Side-chain replacements in a minibinder against FlgA

The target is flagella basal body P-ring formation protein FlgA, from Pseudomonadota.

Target sequence: MTRCLSFLAWMALSSVALAQTDADALRASAAEFLQSQVAGMPGQASIEVGQVDPRLALAPCAAHEAFLPPGSRAWGRINVGVRCYSGASWTIYIPSRVRLDGEYLVAARALGRGQVIAEGDYGFVRGDLTELPPNMITDPQQVIGLSVNVSIGAGQPLRADWLRAPVAVQQGQIVKIFARGTGFSVSHDGRALASAQPGQTVQVRTGGGQVVSGVARPGGLVEVVY

Starting binder: DRNKEKFEKILKELEESIGKKPSKEKIEEAIDILFDKGGFSKEEKIEYAQKMARILRKIKKESPDFEDAGYYLIKLMVKQNQ

This is the structural model for those sequences.
Amino acid sequence: MTRCLSFLAWMALSSVALAQTDADALRASAAEFLQSQVAGMPGQASIEVGQVDPRLALAPCAAHEAFLPPGSRAWGRINVGVRCYSGASWTIYIPSRVRLDGEYLVAARALGRGQVIAEGDYGFVRGDLTELPPNMITDPQQVIGLSVNVSIGAGQPLRADWLRAPVAVQQGQIVKIFARGTGFSVSHDGRALASAQPGQTVQVRTGGGQVVSGVARPGGLVEVVY
Amino acid sequence: DRNKEKFEKILKELEESIGKKPSKEKIEEAIDILFDKGGFSKEEKIEYAQKMARILRKIKKESPDFEDAGYYLIKLMVKQNQ
């Protein structure tokens, strides 16, 4: 009686576990899929997969796969699709939440427009990265050497749209125009008509009012390219 | 040929203007003849461009009131390498 009842109770729990295992298998598939989708992202992922609606009457499934709906991102509050492709044909969506616990950059002090960011100019704050604007910065290598294009107060999060690449030449700057050719080379002074980053084309006006185009180089140089 | 004589005449005029203020219009006409109108061979273009560059370098050094000598040297080099 006692061992047979324990075995029969075990078999009854196994029958309930098989029905629960089907829902758990779908949820596990969604969790594994989300884990793979966030594996390159900054911070520590925390994945919460919701319940499969118990009112759904799903035909027995031999094979299923998880996916993201087109245009869906893999973090924050999302719906993970799970579809059966063998033994039945159905699709469900499981509400899920992905958090990313990590650090992001803030200004350590007030930063003025045109200031180039150095290592003493930023600090880190910890939080859920999925709740921040998408242009927040988590890697200091993405900010060191860039210039600030708006005033930033101390403690404000650094945003990528507030930063720009340093210029090689500035509008109005006196630059040296350099050209090399077969049999000779020249160097001549002129005034840049626009700001340009390294490798960008810029027009330069010479003292006589003529305009020359060339490629901006660091150190106030403009190289004429053939 | 007429374009060659015209070009050489302009070079003589530019050479005589060393230490003075040369004509921009004559420099531009010479460049136009050399590269666009004159029908010179590749070898002739190289030779004449070098002659013109030597004159423009002297003008750049000795005619400080003519600010465009460096520009025309650059223009000459660009045209030669196109």

All structures and effects described here are computed, and none has been confirmed by experiment.

Step 1. The starting binder is the first parent, the design to beat. What happens on changing its loop residue Glu67 to Leu and Tyr71 to Gln in helix 4, where the glutamate meets target Gly207 and the tyrosine covers target Gln210 and Val212? Prediction: Modelled affinity decreases sharply, and no reliable binding pose emerges. Losing the ring over Val212 may contribute, though either replacement could be responsible.

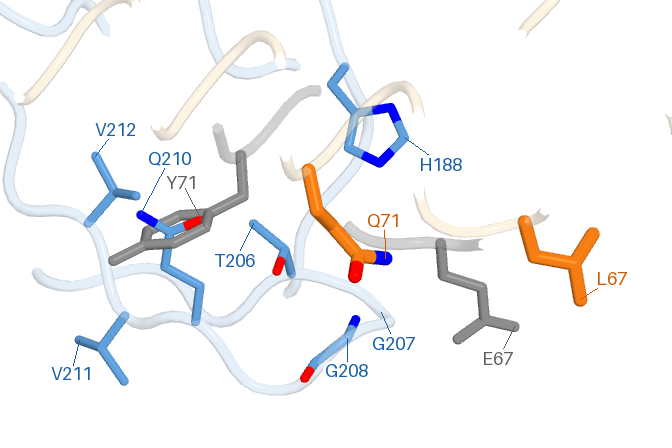
Binder Glu67 to Leu and Tyr71 to Gln near target Gly207, Gln210 and Val212, with old side chains gray, new ones orange and target residues blue. Throughout, dashed lines are the polar contacts of just the one model drawn; a bond that most other predictions lack is treated as absent in the text.

Step 2. What about Tyr71 to His with Asn81 to Leu, altering helix 4 where it meets target Gln210 and Val212 and, farther along, Tyr226? Prediction: The pair is expected to hurt badly. The binder's placement becomes uncertain, perhaps because histidine offers less nonpolar surface or because leucine lacks asparagine's polar amide.

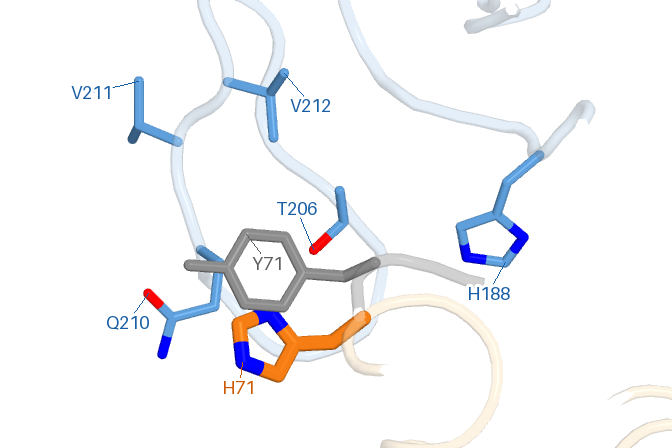
Binder Tyr71 to His near target His188, Gln210 and Val212.

Step 3. Binder Glu67 rests against target Gly207, while Gly70 in helix 4 grazes target His188. How do Glu67 to Ala and Gly70 to Ala fare? Prediction: They are expected to reduce affinity greatly, leaving no dependable pose. An added methyl at position 70 might crowd the target, but its effect is not isolated.

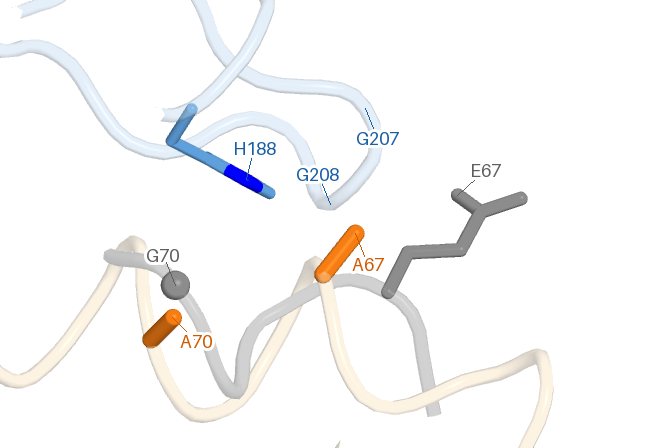
Binder Glu67 to Ala and Gly70 to Ala, overlaid on the parent's pose near target His188 and Gly207.

Step 4. In helix 4, Met77 spans target Ala179, Arg180, Gly181, Phe184, Ser185 and Tyr226, and its neighbor Val78 brushes target Val224 and Tyr226. What follows from Met77 to Arg with Val78 to Gly? Prediction: Computed affinity decreases, and the pose is unresolved. A charge may sit poorly on this largely nonpolar patch, and glycine may loosen the helix.

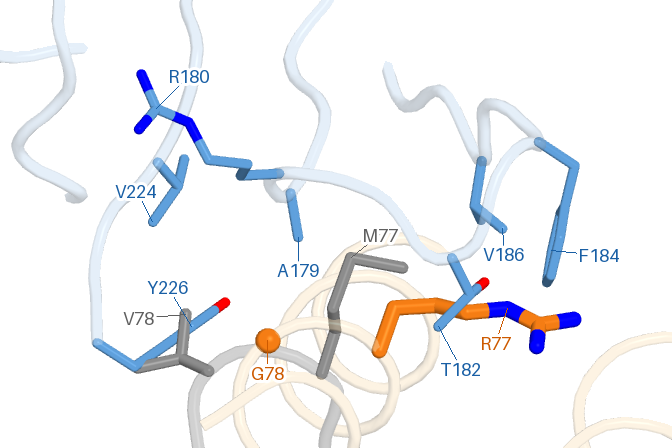
Binder Met77 to Arg and Val78 to Gly near target Ala179, Phe184 and Tyr226.

Step 5. How does helix 4 respond to Asp68 to Thr, at the fringe of target Gly208 and Gln210, plus Leu73 to Trp, against target Val186? Prediction: The combination is predicted to be severely damaging. Tryptophan may be too bulky here, although there is no trustworthy pose to show it.

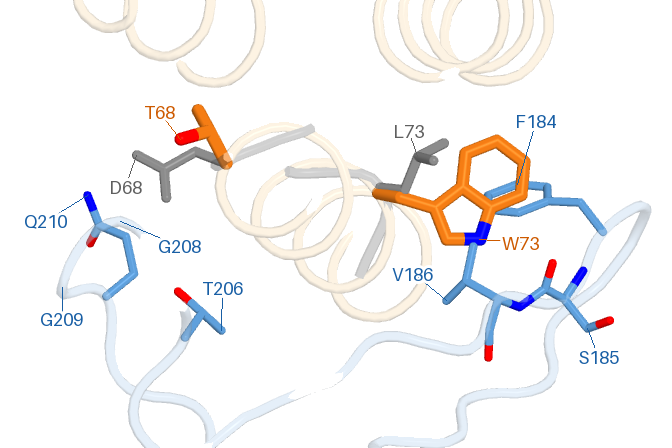
Binder Asp68 to Thr and Leu73 to Trp, overlaid on the parent's pose near target Val186, Gly208 and Gln210.

Step 6. What does binder Asp68 to Leu do alone, given that the aspartate only skims target Gly208 and Gln210? Prediction: It is expected to hurt, and the binder cannot be placed with confidence. Such light contacts do not explain the loss, but aspartate may stabilize the start of helix 4.

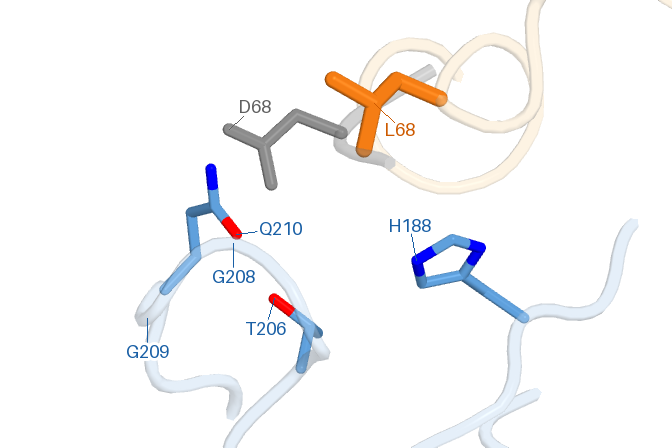
Binder Asp68 to Leu near target Gly208 and Gln210.

Step 7. Arg57 in helix 3 lies against target Phe184, and binder Glu67 against target Gly207. What comes of Arg57 to Phe with Glu67 to Lys? Prediction: Modelled affinity increases, and this design becomes the parent. Phe57 reaches both target Phe184 and Val186, while Lys67 only grazes target His188. Binder Tyr71 gains target His188 and binder Ile74 gains target Ala179 and Val224, though binder Ala53 and Met77 give up some contact. An aromatic ring on a nonpolar strand surface is a plausible reason, but the lysine may share the credit.

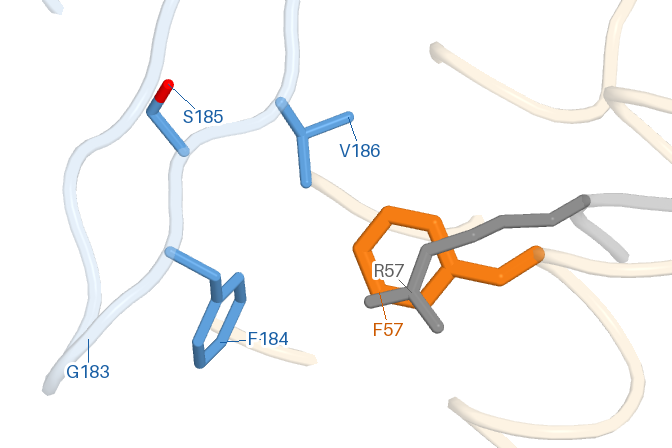
Binder Arg57 to Phe near target Phe184 and Val186.

Step 8. Does Lys67 to Arg matter, in the binder loop that lightly touches target His188? Prediction: It is predicted to be tolerated, with no clear change, so the parent keeps lysine. Arginine makes the same faint contact, suggesting that either positive side chain serves at this edge.

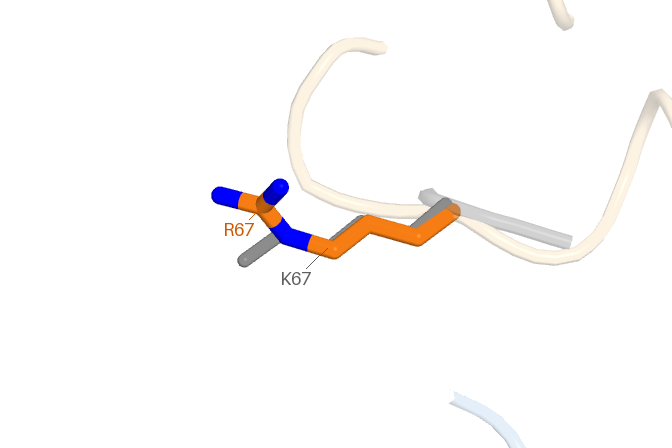
Binder Lys67 to Arg, with no target residue close enough to be drawn.

Step 9. Binder Asp68 now brushes target His188, Gly208 and Gln210, and binder Asn81 leans on target Tyr226. What is the effect of Asp68 to Pro with Asn81 to Met? Prediction: Computed affinity falls steeply, with no credible pose. Proline may disturb the local backbone, or either polar side chain may be missed.

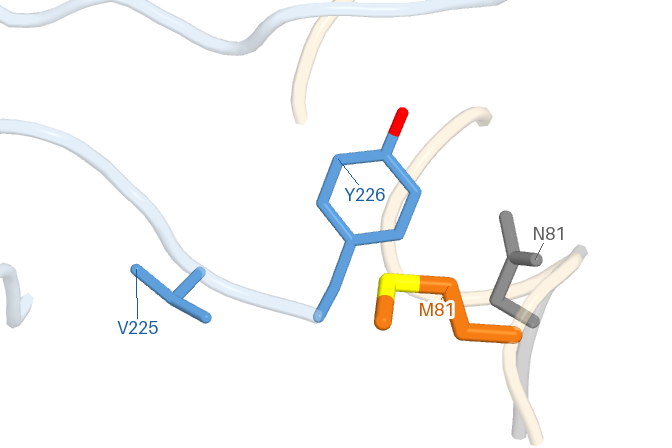
Binder Asn81 to Met, overlaid on the parent's pose near target Val225 and Tyr226.

Step 10. Binder Phe57 covers target Phe184 and Val186, and binder Tyr71 meets target His188, Gln210 and Val212. How do Phe57 to Ala and Tyr71 to Phe compare? Prediction: Together they are expected to reduce affinity greatly. The pose becomes unreliable, and the cost of removing the ring at 57 cannot be separated from that of removing the hydroxyl at 71.

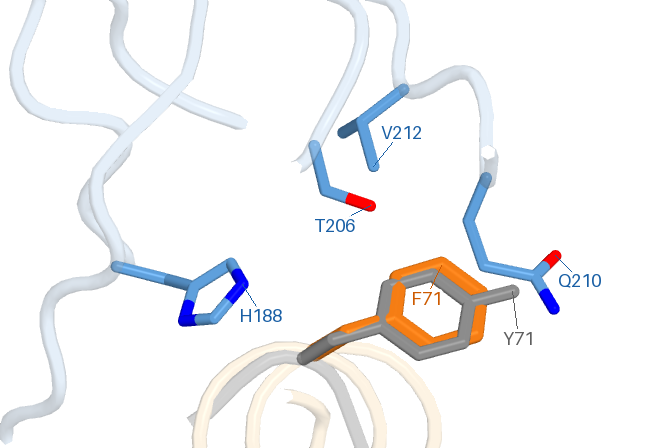
Binder Tyr71 to Phe near target His188, Gln210 and Val212.

Step 11. In helix 4, Ile74 touches target Ile177, Ala179, Val186 and Val224, while Met77 touches target Ala179, Arg180, Phe184, Val186 and Tyr226. What if both turn polar, through Ile74 to Ser and Met77 to Gln? Prediction: The pair is predicted to be damaging. Ser74 hydrogen-bonds to target Tyr226, and Gln77 to the backbone of target Thr182 and Phe184, while binder Asn81 loses Tyr226. The new bonds probably fail to repay the lost nonpolar packing and the cost of taking polar groups out of water.

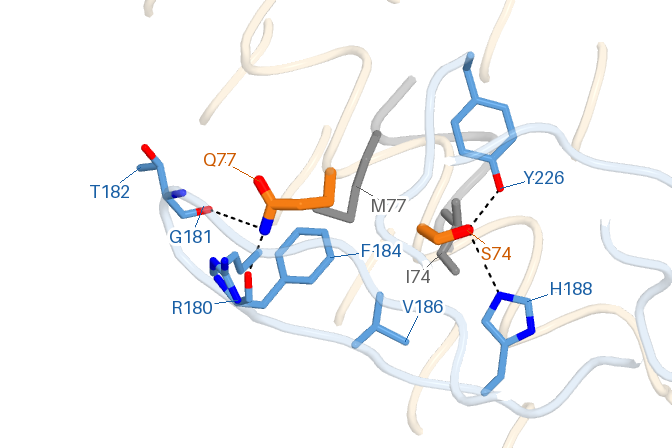
Binder Ile74 to Ser and Met77 to Gln near target Thr182, Phe184 and Tyr226.

Step 12. What happens with binder Leu73 to Phe alone, where leucine sits against target Val186? Prediction: Modelled affinity decreases sharply. The ring reaches target Phe184 as well as Val186, but binder Phe57, Ile74 and Met77 lose target Phe184, Val186 and Ala179, respectively. Extra bulk seems to displace its neighbors, which would also fit the tryptophan in step 5.

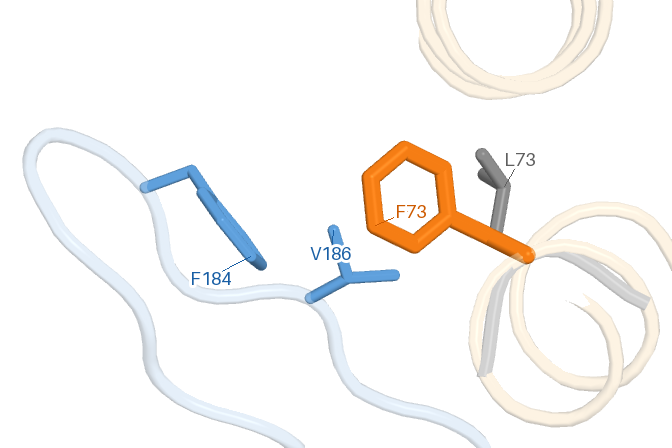
Binder Leu73 to Phe near target Phe184 and Val186.

Step 13. Binder Met77 stretches across target Ala179, Arg180, Phe184, Val186 and Tyr226. What does Met77 to Ala do? Prediction: It is expected to enhance affinity greatly, and the variant becomes the parent. Ala77 keeps only target Phe184. In helix 3, however, Ile46 now meets target Thr182, and Gln50 touches target Gly183 and hydrogen-bonds to the Thr182 backbone. Binder Tyr71 and Ile74 shed some contacts. The small side chain probably lets helix 3 settle against this target loop, an opening that the longer arginine and glutamine would not offer.

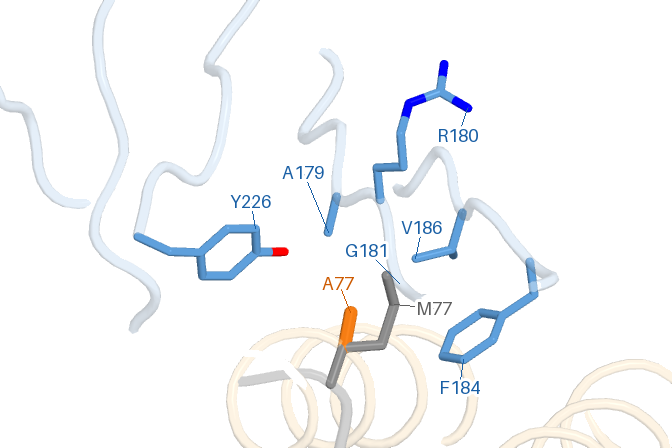
Binder Met77 to Ala near target Ala179, Arg180, Phe184 and Tyr226.

Step 14. How does binder Gln50 to Lys fare, when the glutamine bonds to the backbone of target Thr182 and touches Gly183? Prediction: Computed affinity is about unchanged, and the parent retains glutamine. Lysine lies against both target residues without the hydrogen bond, and binder Lys67 loses a contact with target Gly207. The fit against the loop may matter more than that particular bond.

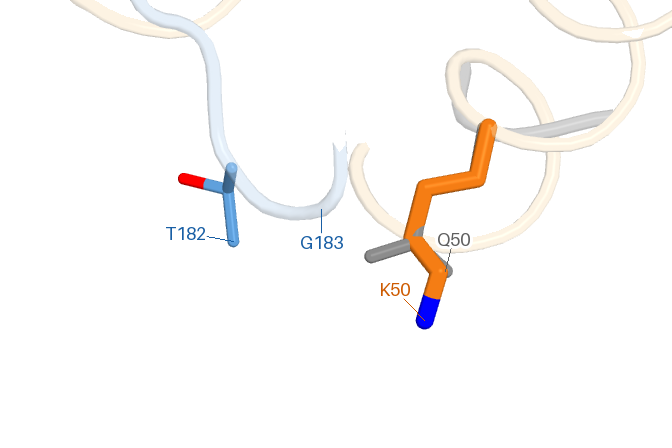
Binder Gln50 to Lys near target Thr182 and Gly183.

Step 15. What results from binder Phe57 to Leu and Tyr71 to Leu, replacing one ring on target Phe184 and Val186 and another on target Gln210 and Val212? Prediction: The pair is expected to hurt. Leu57 merely grazes target Phe184 and Ser185, and Leu71 keeps only target Gln210. Binder Lys60, Lys67 and Ile74 also lose contacts. Leucine apparently lacks the reach of the rings, though neither position is tested alone.

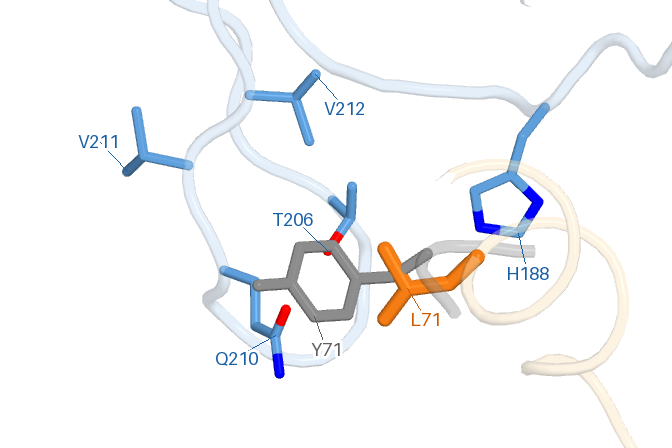
Binder Tyr71 to Leu near target Gln210 and Val212.

The best design overall comes from step 13 and carries Arg57 to Phe, Glu67 to Lys and Met77 to Ala. Its predicted affinity is far above that of the starting binder, and its interface is modelled with confidence.

Final binder: DRNKEKFEKILKELEESIGKKPSKEKIEEAIDILFDKGGFSKEEKIEYAQKMARILFKIKKESPDFKDAGYYLIKLAVKQNQ

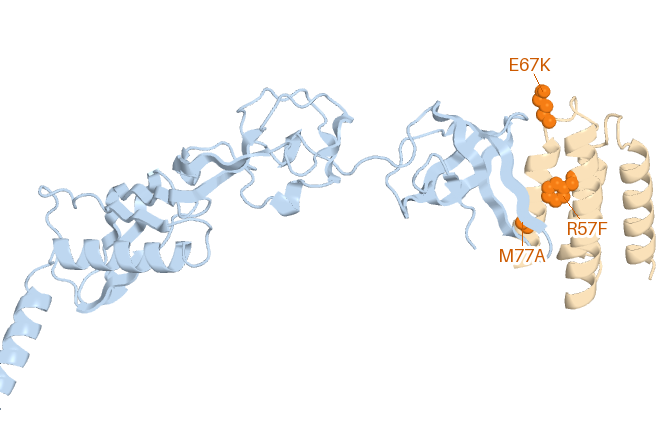
The final complex, with the target pale blue, the binder pale orange and side chains that differ from the start as orange spheres.

The predictions favor a closely fitted nonpolar face against FlgA's strands. Binder Phe57 covers target Phe184 and Val186, with binder Ala53, Leu76 and Ala77 also gathered around Phe184. Medium-sized aliphatic side chains suit binder positions 73 and 74, with leucine on target Val186 and isoleucine on target Ile177, Ala179 and Val212. A tyrosine at binder position 71 covers target Gln210 and Val212. The clearest single gain comes from making binder position 77 small.

Around this core, the predictions favor polar side chains. Binder Gln50 and Gln80 hydrogen-bond to the backbone of target Thr182, although lysine serves about as well at 50. Binder Asn81 bonds to the backbone of target Arg180 and rests on target Tyr226. Lysine or arginine suits binder position 67, and aspartate is preferred at 68. The predictions argue against aromatic bulk at 73 and, on the less direct evidence of paired replacements, against removing the rings at 57 and 71, making 74 and 77 polar, or making 81 nonpolar.